The target was a glutathione-specific gamma-glutamylcyclotransferase from Burkholderiales, possibly a single domain of it: MLERTRREWGGHEDLWVFGYGSLIWRPEFDHIEHRAARVHGWHRALKMWSRINRGTPECPGLVFALLSGGSCQGVVFRVPRADGHAVLERLWAREMMSGVYDPRWLRCDTPLGPVSALAFTLSRSSPNFTRALSDEEYRRVFAQSCGRFGTTLDYAQQTFDGLKRHQIHDKALARLLKLAG

The starting design was a 93-residue minibinder: SEEEKIQKVLLKAQMFLAKNFDKIEKEYKEIVEKYGLIDNDKKLSEVLDFLMDQVIDEFMKQVGKEDRKIVKKNRKRFKKELKNVFVAELFQF

Backbone model:
């Protein structure tokens, strides 16, 4: 999968990466530019189980997934061409072993024109996909779920605040965060 | 029921993985880097299987006779479930 992604990128232009969750406030790679961006056909959802990072097995938390359908406002990060292979290896070491995510090149509309950016999507057939969750389940998660990197609530709030710093108001996430308090 | 017993023991195994996650994650990443496996999906899958087998074996040393019996009877299921949790938590956005 990494070799296919390298071939599709080609190495002749800067690499763009689309962030919809923690990358918005913790990209953890060097980049020379970032832009607010919109993707059509995919949406951000707090519907992926987290049993270690943002919860525990007995009190699971949630992280964001990029699921098919709708649209998503997020952030694209521009990586210099010279660094592209190293960043792809870092993302793969972090993101892509054994098919948890599906890597995709998505058209991202930005104020300075469209870019093709690498994004990591979640299949609805994944065992990590939560399916529908009730408001009461979100209340429990926001009140109780805490893992090795902190609470689900902090993670969701940091993502919301990061989006706001990019002039993006995620109405669905705002509604979910109101369940916390 | 039999399924309820399996789910209880599976939860204990997941808690054991979570308790030891940082150590196992470090070992996984060290193997991947040492042998240059980032592009080798087959070898990566084999490393994951190896590590989860070790997790299961160590877990069984720490549980009682009835839980160990359940794990042995359902080992393939336990390995699949632990591998899914491990990989999903290595790679979250």

The site consisted largely of target loops. The binder's first helix lay across target Ile52, Pro57, Glu58, Arg148 and Met97, and the loop after it reached the target's N-terminal helix. The third helix met target Ser50 to Asn53, while the C-terminal tail extended toward target Ser22, Glu95 and Tyr101. All structures and outcomes described here come from prediction, and no affinity was measured. Each mutant was built on the best design so far, called the template, and compared with it.

The first mutant, E89L in the third helix, was predicted to be severely damaging. Binder Glu89 had hydrogen-bonded to target Ser50 and to the backbone of Arg51, Ile52 and Asn53. With leucine, no reliable complex could be modelled. A carboxylate can accept hydrogen bonds from a loop's backbone amides, and a hydrocarbon side chain probably left those groups unsatisfied.

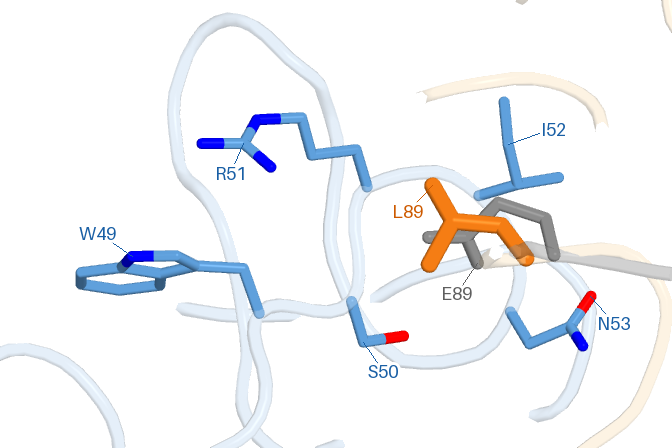
E89L beside target Trp49 to Asn53, with the old side chain in gray, the new one in orange and target residues in blue. Each close-up shows one of several predicted models, with close polar atoms joined by dashes; a bond that most other predictions lack is treated as absent in the text.

D39F, in the loop after the first helix, was predicted to be tolerated, with no net gain. Binder Asp39 had touched target Leu2 and formed a salt bridge with Arg6, but sat near the like-charged Glu3. Phenylalanine rested against target Leu2, Arg6 and Glu89, and the binder's tail rearranged its backbone hydrogen bonds. New packing and relief of repulsion may have balanced the lost salt bridge. The template was unchanged.

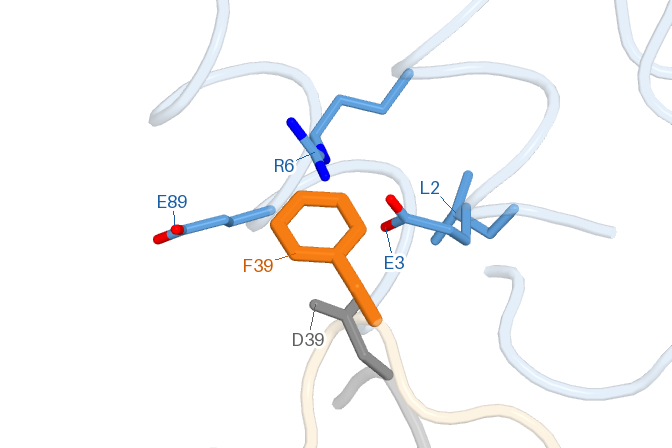
D39F with target Leu2, Glu3, Arg6 and Glu89.

The neighbouring substitution I38V left predicted affinity about the same and was not kept. Isoleucine had contacted target Trp92, Ala93 and Met97, whereas the shorter valine met target Glu89. The exact packing of this loop residue seemed to matter little.

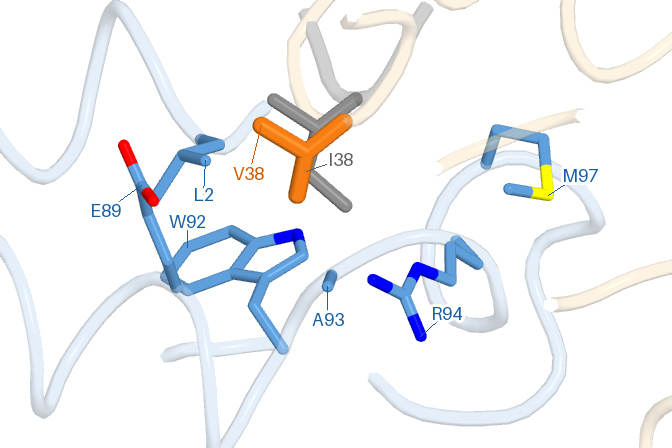
I38V among target Glu89, Trp92, Ala93 and Met97.

At the binder's C-terminus, F93N outperformed the template in silico. Phenylalanine had lain against target Tyr20, Leu23, Glu95, Tyr101 and Phe120. Asparagine gave up that packing but retained hydrogen bonds from its backbone to target Ser22 and Tyr155, and elsewhere binder Lys29 reached target Met97. The contacts do not readily explain the gain, although a smaller polar residue may be easier to seat among the hydrogen-bonding groups there. This mutant became the template.

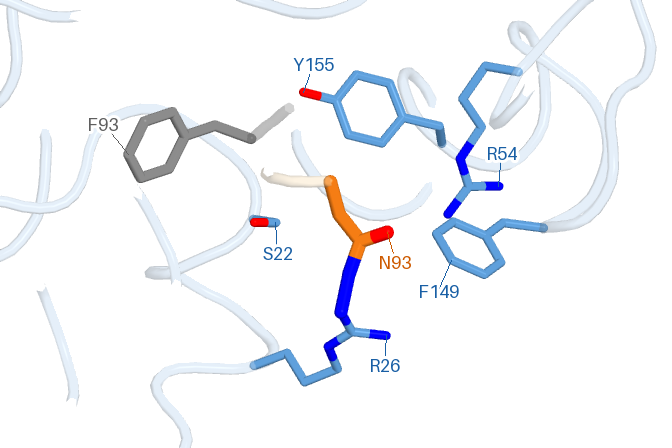
F93N, with the old binder laid onto the new pose, near target Ser22, Arg26, Arg54, Phe149 and Tyr155.

When F21E in the first helix was combined with V85W in the third, predicted affinity fell sharply. Binder Phe21 had packed against target Ile52 and Arg148, and binder Val85 against target Arg51. The mutant gave no trustworthy pose. A charge replacing an aromatic surface, or a bulky indole crowding the target loop, could be responsible, but the two effects could not be separated.

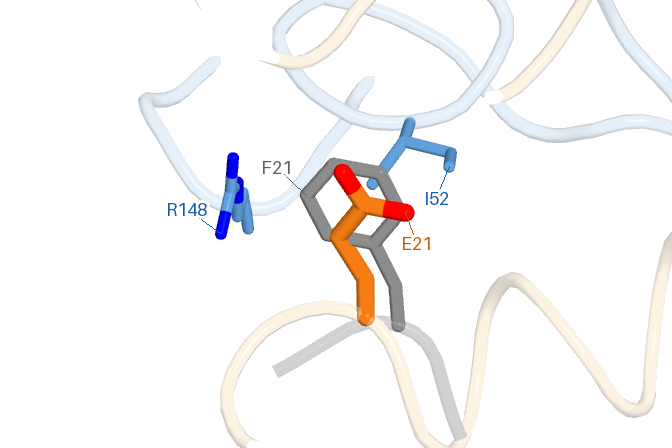
F21E with target Ile52 and Arg148.

E89W was expected to reduce affinity greatly. The hydrogen bonds from binder Glu89 to the target's Ser50 to Asn53 loop gave way to a model in which the binder could not be placed with confidence. Tryptophan, like leucine, cannot stand in for a carboxylate as an acceptor, which suggests the same cause.

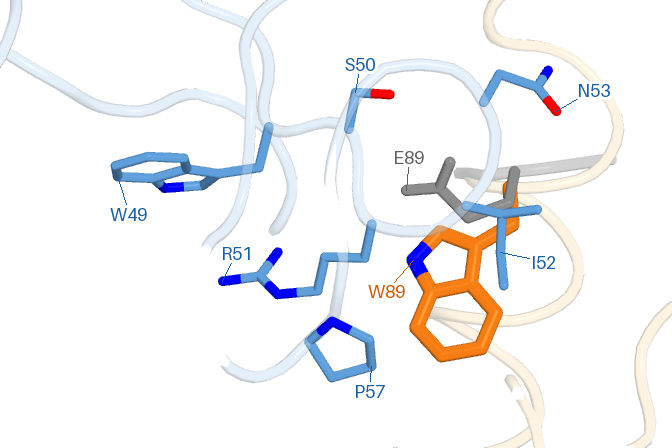
E89W beside target Trp49 to Asn53 and Pro57.

The pair D41Q and V87A, in the second and third helices, was predicted to be advantageous. Binder Asp41 had only grazed target Met1, and glutamine packed against it. Binder Val87 had leaned on target Ser98 and Val100, whereas alanine made a hydrogen bond from its backbone to Ser98. Binder Glu89 lost its bond to the backbone of target Ile52. Longer reach at position 41 or a closer backbone approach at 87 may have helped, though neither was tested alone. Both substitutions passed into the template.

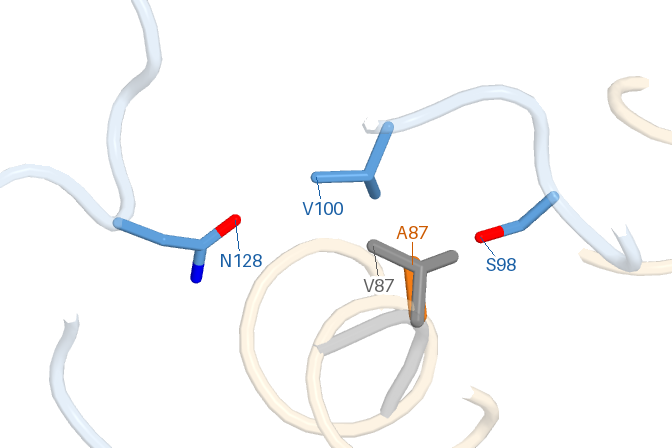
V87A with target Ser98, Val100 and Asn128.

With L11Q in the first helix and A87S in the third, the modelled interaction got weaker. Binder Leu11 had touched target Pro57, and glutamine touched both Pro57 and Glu58. Serine preserved alanine's backbone hydrogen bond to target Ser98. No lost contact accounts for the decline. A polar amide may be a poorer partner for a proline ring, but the serine could also have contributed.

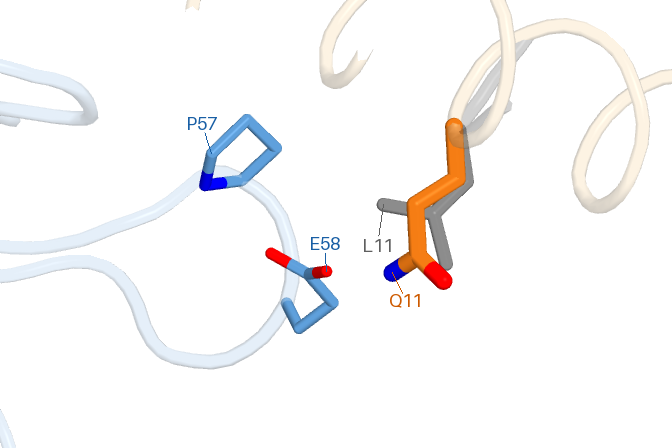
L11Q next to target Pro57 and Glu58.

A mutant carrying L11N and V32N, both in the first helix, underperformed by a wide margin in silico. Unlike leucine, binder Asn11 scarcely reached target Pro57. Binder Asn32 stayed against target Met97, but presented an amide where valine had offered hydrocarbon. Binder Ile38 also shifted from target Met97 to Glu89 and Ala93, and binder Asp39 lost its packing with target Met1. Weakened nonpolar contact at two points along the helix is a plausible cause, with each share unknown.

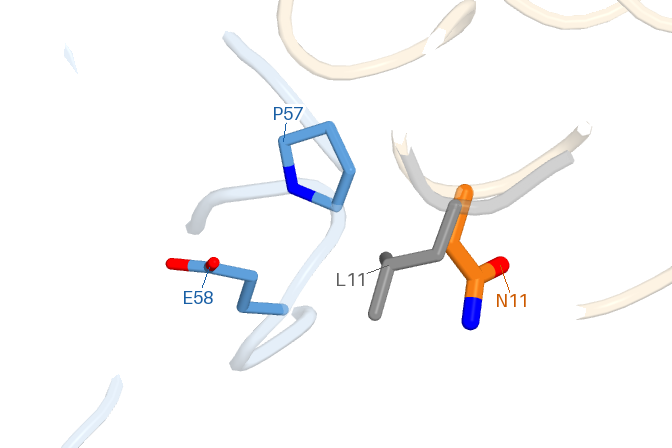
L11N next to target Pro57 and Glu58.

E89W was then made on the current template, and predicted affinity again fell steeply. This time a pose was obtained, with the indole against target Arg51, Ile52 and Pro57. The glutamate's hydrogen bonds to target Ser50, Arg51 and Asn53 were gone, and binder Ala18 parted from target Ile52. Aromatic packing apparently could not repay the loss of that polar network.

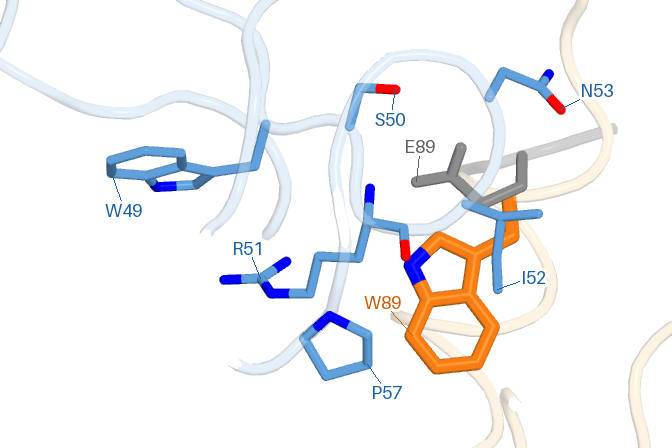
E89W with target Trp49, Ser50, Arg51, Ile52, Asn53 and Pro57.

A87D was predicted to be neutral. Aspartate kept the backbone hydrogen bond to target Ser98 and added packing with Ser98 and Val100. Since that bond came from the binder's main chain, it could plausibly survive with various small side chains, even a charged one. Alanine stayed in the template.

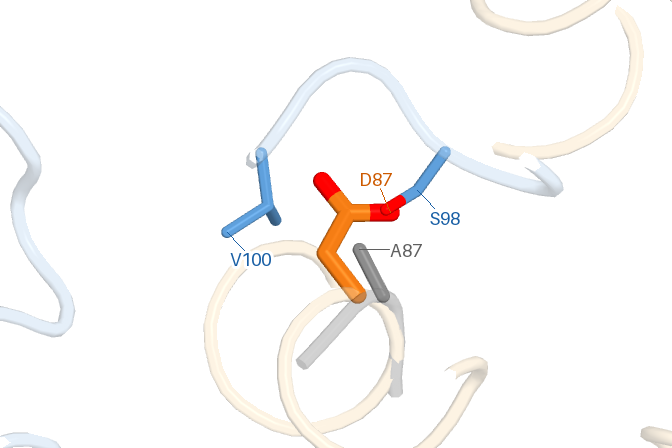
A87D with target Ser98 and Val100.

Q41Y made no appreciable difference to the modelled interaction. Where glutamine had contacted target Met1, tyrosine also reached Ser98 and Gly99 and hydrogen-bonded to Trp92 and the backbone of Met96. Binder Ile38, however, lost its contact with target Met97, which may have offset the additions. A better-connected residue need not make a better design, and glutamine was retained.

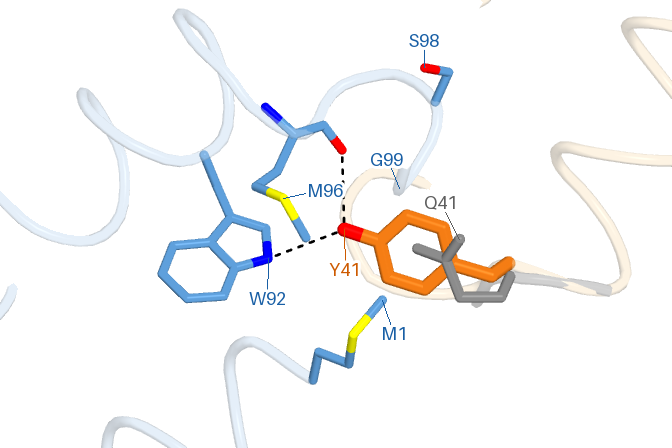
Q41Y among target Met1, Trp92, Met96, Ser98 and Gly99.

F91S, in the tail, was expected to enhance affinity. Phenylalanine had lain against target Glu95, Val100 and Tyr101. Serine stayed against Glu95 and hydrogen-bonded to it, while its backbone bonded to target Asn53. Binder Glu89 also regained its bond to the backbone of target Ile52, and binder Asn93 met target Val63. A hydroxyl suits a neighbouring carboxylate, and the smaller side chain probably let the tail settle more closely. The substitution was carried forward.

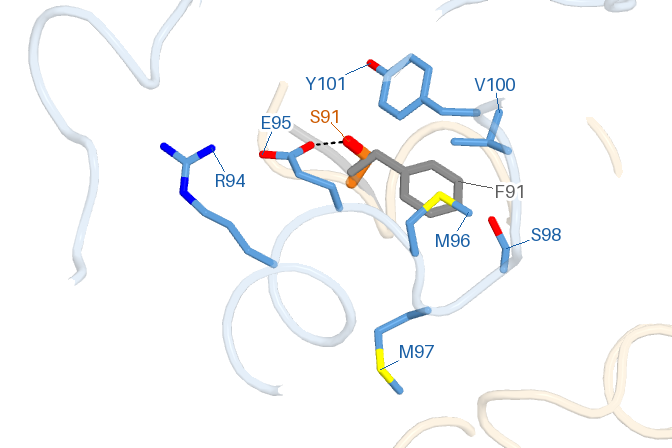
F91S beside target Arg94 to Ser98, Val100 and Tyr101.

Predicted affinity held steady with D22Q in the first helix, so the template stood. Binder Asp22 had formed a salt bridge with target Arg148, and glutamine found no lasting partner. Binder Glu25 paired with the same arginine in the template and may have covered the loss.

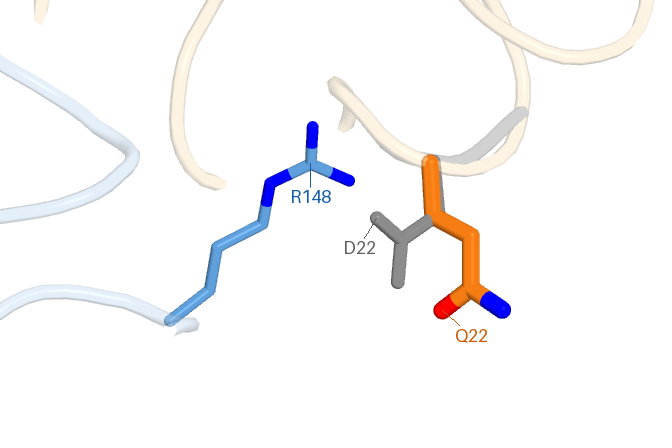
D22Q with target Arg148.

Together, L44I in the second helix and L90W in the third were predicted to be damaging. Binder position 44 remained at the fringe of target Met97 and Ser98. Tryptophan packed against both, where binder Leu90 had made only glancing contact. Although binder Gln92 gained a backbone hydrogen bond to target Ser22, binder Ser91 lost its bond to target Glu95 and binder Lys29 left target Met97. The large ring may have disturbed its neighbours, but a cost from the isoleucine could not be excluded.

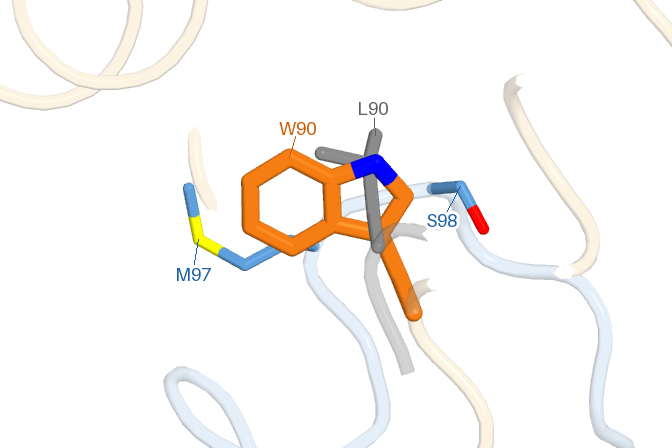
L90W with target Met97 and Ser98.

Q14Y, in the first helix, performed on a par with the template in silico and was not adopted. Tyrosine kept glutamine's contact with target Pro57 and added Arg51, while binder Leu11 lost touch with target Glu58. The exchange appeared to be roughly even.

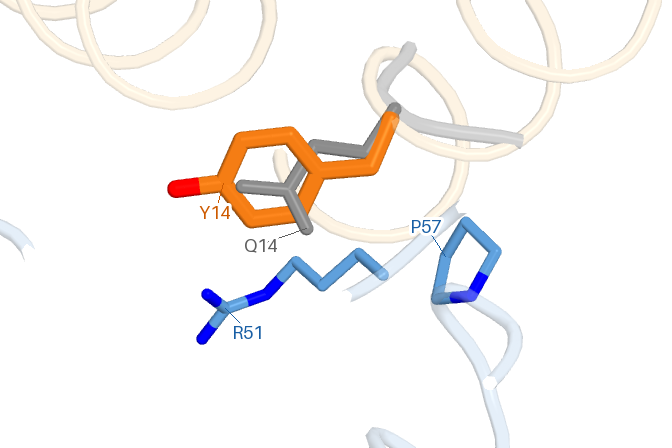
Q14Y with target Arg51 and Pro57.

Further along that helix, E25D was predicted to be tolerated, without benefit. The shorter acid gave up the salt bridge to target Arg148 and made no persistent contact. As with D22Q, one acid could be spared, perhaps because the other remained or because exposed salt bridges often contribute little.

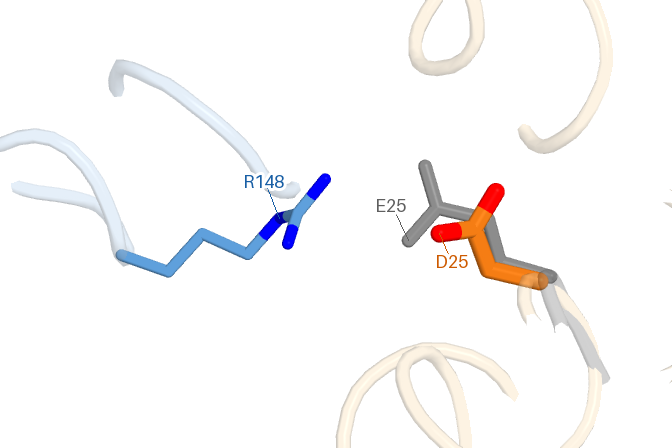
E25D with target Arg148.

The best design overall carried D41Q, V87A, F91S and F93N. It far outperformed the starting design in silico, and its interface was predicted with confidence.

Its sequence was: SEEEKIQKVLLKAQMFLAKNFDKIEKEYKEIVEKYGLIDNQKKLSEVLDFLMDQVIDEFMKQVGKEDRKIVKKNRKRFKKELKNVFAAELSQN

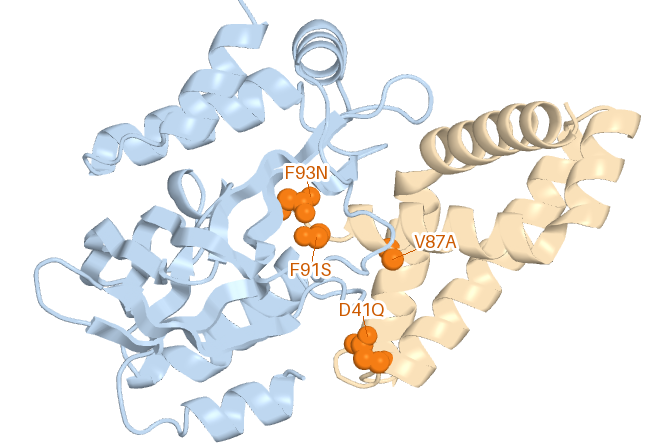
The whole final complex, with the target in pale blue, the binder in pale orange and the side chains that differ from the start as orange spheres.

Against this target, the predictions most clearly favored glutamate at binder position 89, hydrogen-bonded into the target's Ser50 to Asn53 loop. They also favored small polar residues over phenylalanine in the tail. In the final model, binder Ser91 bonded to target Glu95, and binder Asn93 to target Ser22, Glu95, Tyr101 and Tyr155, largely through its backbone. Along the first helix, the preference appeared to be for nonpolar side chains, with binder Leu11 on target Pro57, Phe21 on target Ile52 and Arg148, and Val32 on target Met97, although that evidence came only from paired substitutions.

There was more freedom elsewhere in the binder. Alanine or aspartate served at position 87 and glutamine or tyrosine at 41, while positions 14, 22, 25, 38 and 39 each accepted the single substitution tried. The predictions argued against hydrophobic replacements for binder Glu89 and, less certainly, against polar residues at the first helix's nonpolar contacts or tryptophan at positions 85 and 90.